# Substitutions in a minibinder against a nuclear transport factor 2 family protein

The target was a nuclear transport factor 2 family protein from Bacteroidales.

Target sequence: MQEIQDKMALRELVDHFSNLSDEKKVAEQMELFTDDAEVVSISGEQVFTSKGKKEIGDAFRNFLALFHTVYHINGQHTATINGDTATGIYYCQVVLIGNQDGKNIGNFSGVRYNDEYVKTDGKWFIKKRTSHFMYTDIREVK

Starting binder sequence: EKKYTAQEIFKIAASLDDDTDYDFVLEIKDYLVENISDLYRDIFYTFILRMLEKRLKKLEEKQQ

Computed backbone of the complex, before any changes:
Amino acid sequence: MQEIQDKMALRELVDHFSNLSDEKKVAEQMELFTDDAEVVSISGEQVFTSKGKKEIGDAFRNFLALFHTVYHINGQHTATINGDTATGIYYCQVVLIGNQDGKNIGNFSGVRYNDEYVKTDGKWFIKKRTSHFMYTDIREVK
Amino acid sequence: EKKYTAQEIFKIAASLDDDTDYDFVLEIKDYLVENISDLYRDIFYTFILRMLEKRLKKLEEKQQ
């Protein structure tokens, strides 16, 4: 019973996170992290890290400002619960569209997330998120 | 001899705001462009470049 409830809550957490990204509600996104959270982004051999809500928030704000359209479709999510800690893996199709020199350019990425979560006062938070950019296709869109 | 690492450029681009010095942002952007041989194979360099360019345009508009 509790494990099912925790898995459902973790699914809601990551879906809510993506909804906030699409709305560019960065301040509200930071409330879903622990104070000491870490976000790691990986593409090929490059690894970029932000630590703490200020660095993560600044990075998200500057990144999301590039696009007038942010669109996440979250896919399969599996979680392993161990009391008040958990790990999760999920996939996301993300589309990021912005104006570049008068053209609408879309970035179509497949991303795999490896998350570490902690539960505090009955609520789950993201302690660490590693994002693996599996592919990106870039094209002009209408 | 490397003046900036990829990680340093990322940290700078990720922390940009309206108080960041224009000439410094331009220096970082020019360094990135001159020192990236396979920019289109790593999408993160493209995003970093666009963040620097957007900041430059915003700072230019503020100075008018």

All structures and binding outcomes here were computed predictions, not experimental measurements.

## Step 1: Ala6Gln/Gln7Asn/Leu16Val

In the binder's first helix, Ala6 grazed target Gln46 and Phe48, while Gln7 lay against Phe48 and hydrogen-bonded to the backbone of target Val47. Binder loop residue Leu16 made a backbone hydrogen bond to target Asn62.

The variant ranked far worse than the starting design, which remained the incumbent. The model could not place it reliably on the target, so no contact or single substitution could be blamed.

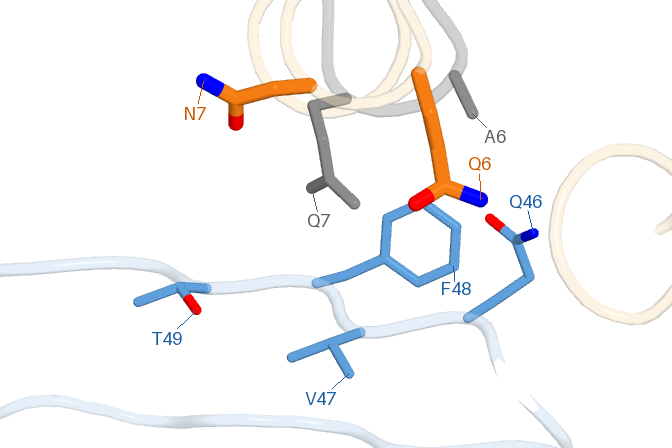
Gln7Asn and Ala6Gln laid onto the earlier design's pose, with old side chains gray, new ones orange, and target Gln46, Val47, Phe48 and Thr49 blue. Here and below, any dashes link polar atoms that lie close in one sampled model; the discussion ignores those that don't recur across predictions.

## Step 2: Ala14Phe

Binder Ala14, in the first helix, sat against target Ala59 and hydrogen-bonded through its backbone to Ala59 and Asn62.

The calculation disfavored this substitution. Phe14 kept those contacts and reached target Phe48, but binder Phe44 and Ile48 lost their hold on that ring, and binder Lys11 lost its bond to the target's Thr49 backbone. The bulky newcomer probably crowded the existing packing.

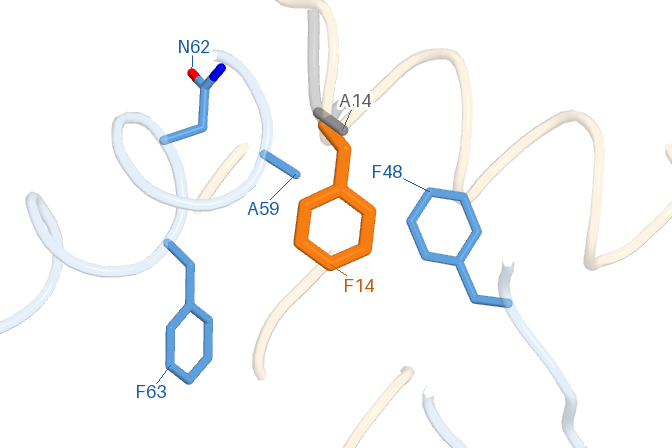
Ala14Phe beside target Phe48, Ala59, Asn62 and Phe63.

## Step 3: Lys11Leu/Ser15Tyr/Phe47Val

In the binder's first helix, Lys11 formed a salt bridge with target Glu55 and bonded to the Thr49 backbone, while Ser15 brushed target Asp58 and Asn62. Third-helix Phe47 rested on target Phe63, Phe67 and Asn107.

By the model, this variant was much less likely to bind, and no dependable pose emerged. Replacing a large ring with valine may have removed important packing, although the effects could not be separated.

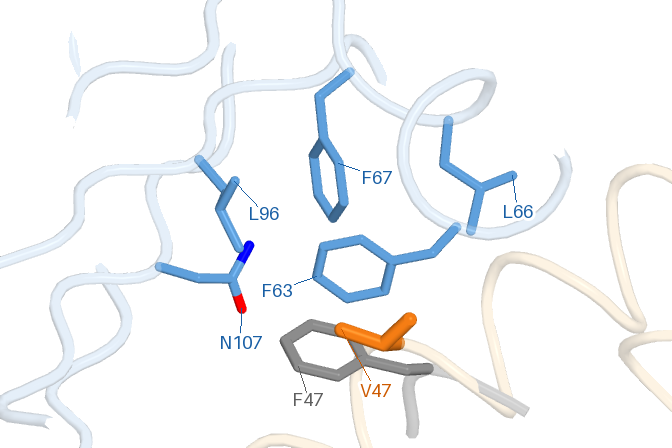
Phe47Val with target Phe63, Leu66, Phe67, Leu96 and Asn107.

## Step 4: Ala14Ser/Tyr40Val/Arg41Asn

Binder Ala14 touched target Ala59 and Asn62, whereas Tyr40 and Arg41, in the loop before the binder's third helix, had no lasting target contact.

The combination ranked better and became the incumbent. Ser14, still small, preserved alanine's contacts, Val40 and Asn41 found no steady partner, and binder Gln7 lost its bond to target Val47. The contacts did not explain the gain, though a change in the loop's preferred shape was one possibility.

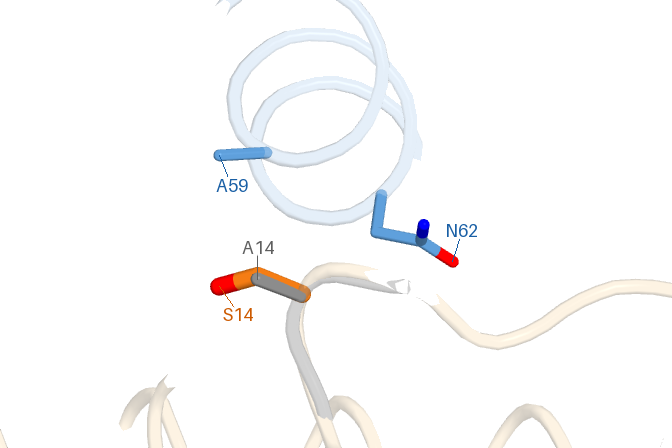
Ala14Ser next to target Ala59 and Asn62.

## Step 5: Lys11His

In the incumbent's first helix, Lys11 paired its positive charge with target Glu55.

The ranking was essentially unchanged, and lysine stayed. Histidine, shorter and mostly uncharged, only skimmed Glu55. The salt bridge therefore seemed to contribute little, as is common when water competes for the charges.

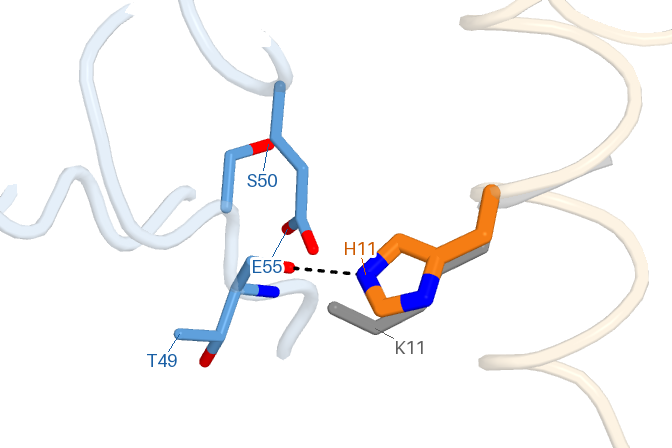
Lys11His near target Thr49, Ser50 and Glu55.

## Step 6: Met51Ala

Met51, in the binder's third helix, lay across target Asn62, Phe63 and Leu66.

Alanine was strongly disfavored by the calculation. It kept only a faint contact with Leu66. Binder Leu16 also lost its bond to target Asn62 and binder Lys54 lost target Ala65, and extra packing by binder Ile43 did not compensate. A methyl group probably left empty the hydrophobic space that methionine had filled.

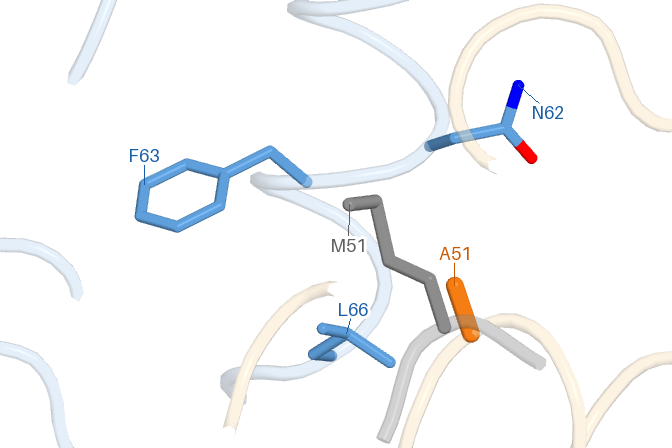
Met51Ala facing target Asn62, Phe63 and Leu66.

## Step 7: Phe10Tyr/Ile43Gln

The binder's first-helix Phe10 leaned on target Phe48, and its third-helix Ile43 on target Thr136 and Ile138.

The pair ranked about level with the incumbent and was not adopted. Tyr10 still met Phe48, while Gln43 kept Thr136 but not Ile138. Both positions appeared tolerant of added polarity, unless opposing effects had cancelled.

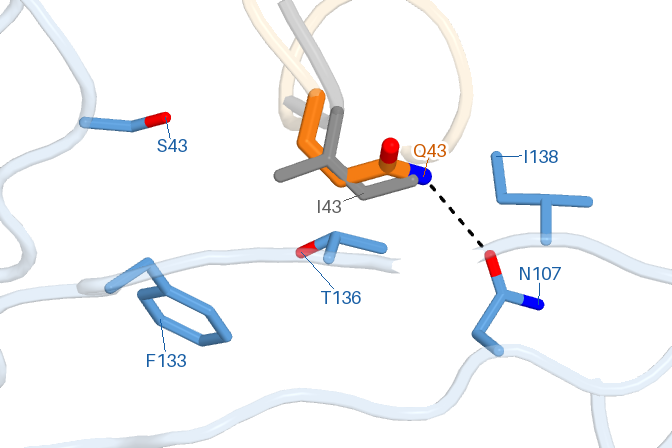
Ile43Gln among target Ser43, Asn107, Phe133, Thr136 and Ile138.

## Step 8: Asp42Val/Arg50Tyr

In the binder's third helix, Asp42 hydrogen-bonded to target Ser43, while Arg50 lay along target Leu66 and bonded to Gln100.

This variant ranked far worse, and its position on the target was uncertain. Valine's side chain could not supply aspartate's hydrogen bond, and tyrosine lacked arginine's flexibility and charge. Either change might have been responsible.

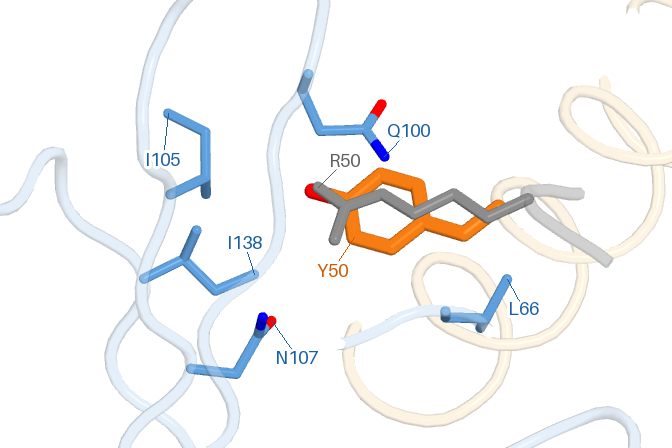
Arg50Tyr with target Leu66, Gln100, Ile105, Asn107 and Ile138.

## Step 9: Leu16Met/Phe44Trp

Binder Leu16 made its backbone bond to target Asn62. Phe44, in the third helix, covered the target's strand residues Ser41, Ser43, Phe48 and Phe133.

The model judged the variant less likely to bind. Trp44 kept those partners and added target Phe63, but Met16 scarcely reached Asn62. Binder Met51 lost Phe63, and binder Ser14 lost its backbone bond to target Ala59. The larger ring may have displaced Met51, the loop may have shifted, or both.

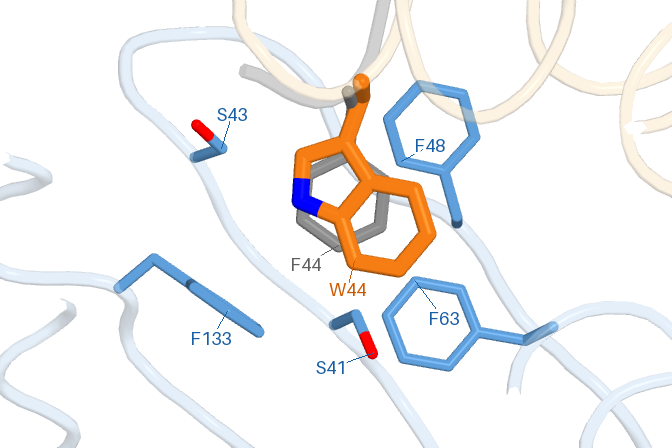
Phe44Trp against target Ser41, Ser43, Phe48, Phe63 and Phe133.

## Step 10: Leu16Ile

Here the binder's loop leucine, with its backbone bond to target Asn62, was changed alone.

Isoleucine ranked worse. That bond survived, but binder Ser14 lost its backbone bond to target Ala59, and binder Gln7 came away from target Phe48. Since methionine at this position had accompanied the same Ser14 loss, leucine's particular shape probably helped to position the end of the first helix.

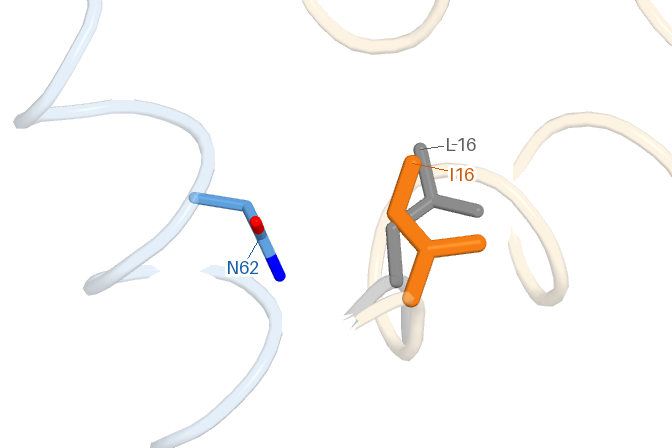
Leu16Ile beside target Asn62.

## Step 11: Phe47Tyr/Arg50Lys

On the incumbent's third helix, Phe47 contacted target Phe63 and Phe67, and Arg50 engaged target Leu66 and Gln100.

The calculation showed no real preference, so the incumbent stood. Tyr47 retained both aromatic partners and added packing and a hydrogen bond with target Asn107, while Lys50 reproduced arginine's contacts. Preserving a ring and a long, positive side chain apparently sufficed, with no evident benefit from the added bond.

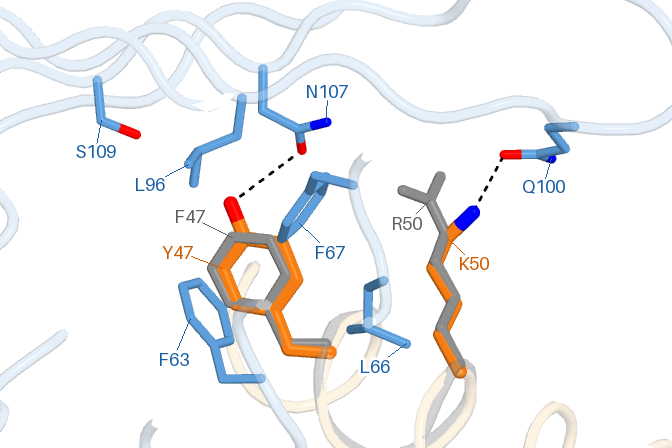
Phe47Tyr/Arg50Lys with target residues including Phe63, Leu66, Phe67, Gln100 and Asn107.

## Step 12: Phe47Met

This step changed only binder Phe47, the ring nestled against target Phe63 and Phe67.

The result was far less likely to bind, by the model. Met47 touched target Phe63 and Leu66 but no longer Phe67. Hydrophobic character alone seemed insufficient: together with the tolerance of tyrosine, this pointed to a need for a broad, flat ring that spanned both target phenylalanines.

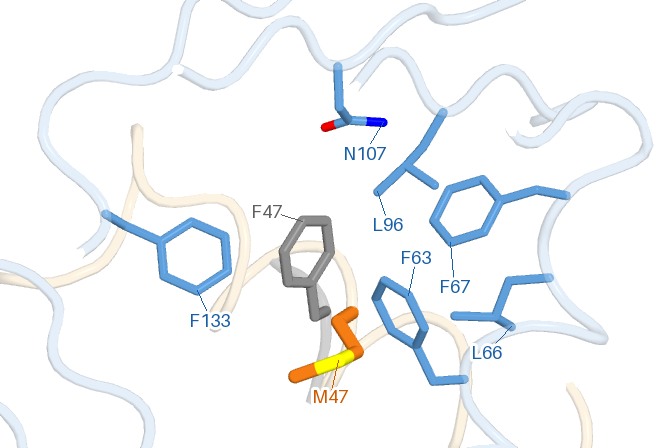
Phe47Met among target Phe63, Leu66, Phe67, Leu96, Asn107 and Phe133.

## Step 13: Lys54Arg

Lys54, farther along the binder's third helix, rested against target Ala65 and Leu66.

Arginine was favored by the calculation and joined the incumbent. It kept the same partners, and the distant binder Gln7 regained its bond to the target's Val47 backbone. Arginine's broader tip may have covered this end of the target helix better, but the local contacts offered no clear explanation.

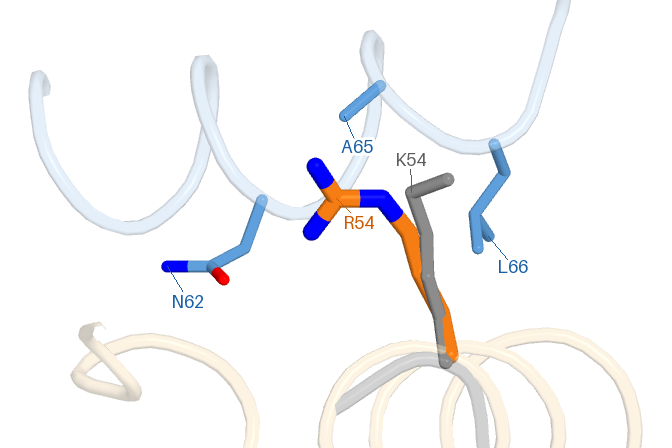
Lys54Arg alongside target Asn62, Ala65 and Leu66.

## Step 14: Phe10Tyr/Leu39Ile/Phe47Leu

Each binder helix received a substitution. Phe10 had touched target Phe48, Leu39 had touched target Gln46, and Phe47 had spanned target Phe63 and Phe67.

The trio ranked worse than the new incumbent. Tyr10 held Phe48 and Ile39 made a backbone bond to Gln46, but Leu47 reached only Phe63. Binder Asp42 lost target Ser43, and binder Met51 lost target Phe63. Given the earlier Phe47Met result, the missing ring was the likeliest cause, though it was not isolated here.

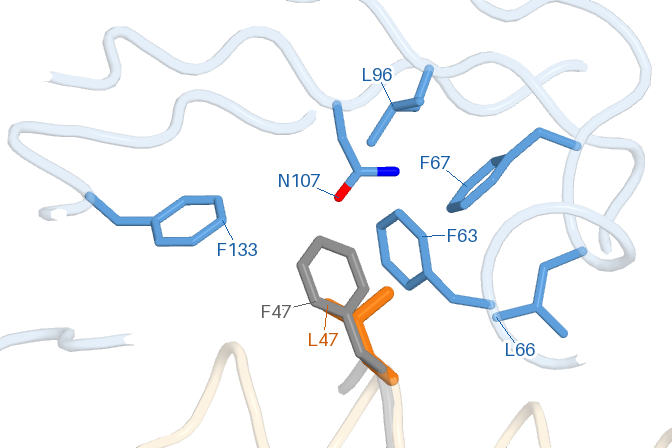
Phe47Leu with target Phe63, Leu66, Phe67, Leu96, Asn107 and Phe133.

## Step 15: Asp38Glu/Met51Leu/Arg54Ile

Asp38, in the binder's second helix, only grazed target Gln46. In the third, Met51 covered target Asn62, Phe63 and Leu66, and Arg54 met target Ala65 and Leu66.

The calculation disfavored the set. Glu38 remained peripheral and Leu51 kept methionine's partners, but Ile54 hardly reached Leu66. Binder Phe10 and Phe47 gained packing, whereas binder Ile48 lost target Phe48, and binder Lys11 and Arg55 lost hydrogen bonds. The shorter, branched residue at position 54 plausibly contributed, although Leu51 could not be cleared.

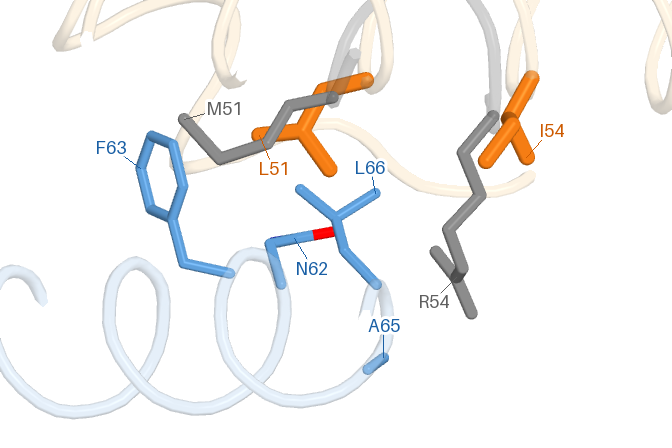
Met51Leu/Arg54Ile facing target Asn62, Phe63, Ala65 and Leu66.

## Step 16: Ile36Lys/Ile43Phe

Binder Ile36, in the second helix, had no persistent target contact, while third-helix Ile43 lay on target Thr136 and Ile138.

The model rated this variant more likely to bind, making it the incumbent. Lys36 also lacked a steady partner, but Phe43 contacted target Ser43, Phe133 and Thr136. Among other shifts, binder Ala6 gained target Phe48, and binder Gln7 replaced Lys11 in bonding to the target's Thr49 backbone. Aromatic packing against Phe133 was a plausible source of the gain, although Lys36 might have helped indirectly.

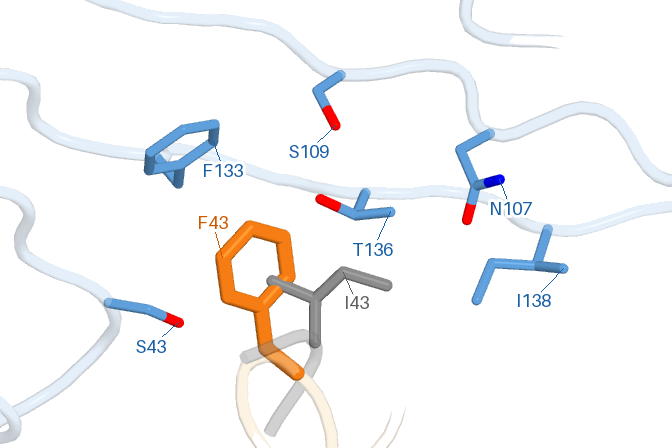
Ile43Phe among target Ser43, Asn107, Ser109, Phe133, Thr136 and Ile138.

## The final design: Ala14Ser/Ile36Lys/Tyr40Val/Arg41Asn/Ile43Phe/Lys54Arg

The best design carried the substitutions from steps 4, 13 and 16. It ranked far better than the start, and its interface was predicted with confidence.

Final binder sequence: EKKYTAQEIFKIASSLDDDTDYDFVLEIKDYLVENKSDLVNDFFYTFILRMLERRLKKLEEKQQ

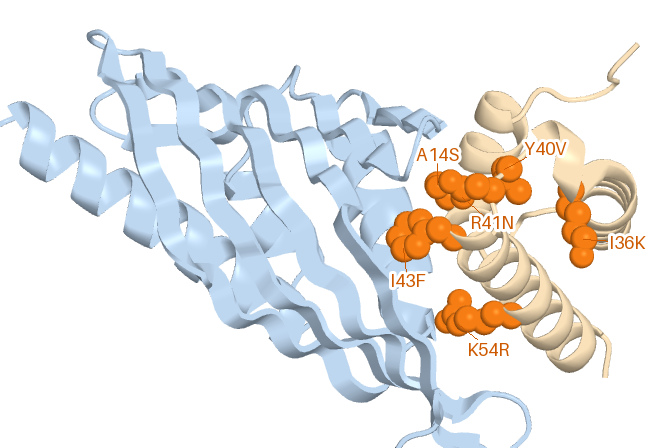
The whole final complex, with the target pale blue, the binder pale orange, and side chains that differ from the start as orange spheres.

## What the predictions favored against this target

The binder's third helix carried most of the modelled interface. The predictions favored an aromatic ring at position 47 across target Phe63 and Phe67, and methionine at 51 against target Asn62, Phe63 and Leu66. Long, positive side chains suited positions 50 and 54, with arginine preferred at 54. Phenylalanines at 43 and 44 covered the target's strands, although neither position was varied alone.

Around this core, binder Ala6, Phe10, Val40, Phe44 and Ile48 gathered on target Phe48, and binder Asn41 ended up bonded to target Ser43 and Gln46. A small residue at binder position 14 and leucine at 16 appeared to support the backbone bonds to target Ala59 and Asn62, while the salt bridge from position 11 seemed dispensable.

The clearest changes to avoid, by the model, were removing the ring at binder position 47, truncating 51 to alanine, placing a bulky ring at 14, and exchanging leucine at 16 even for its isomer.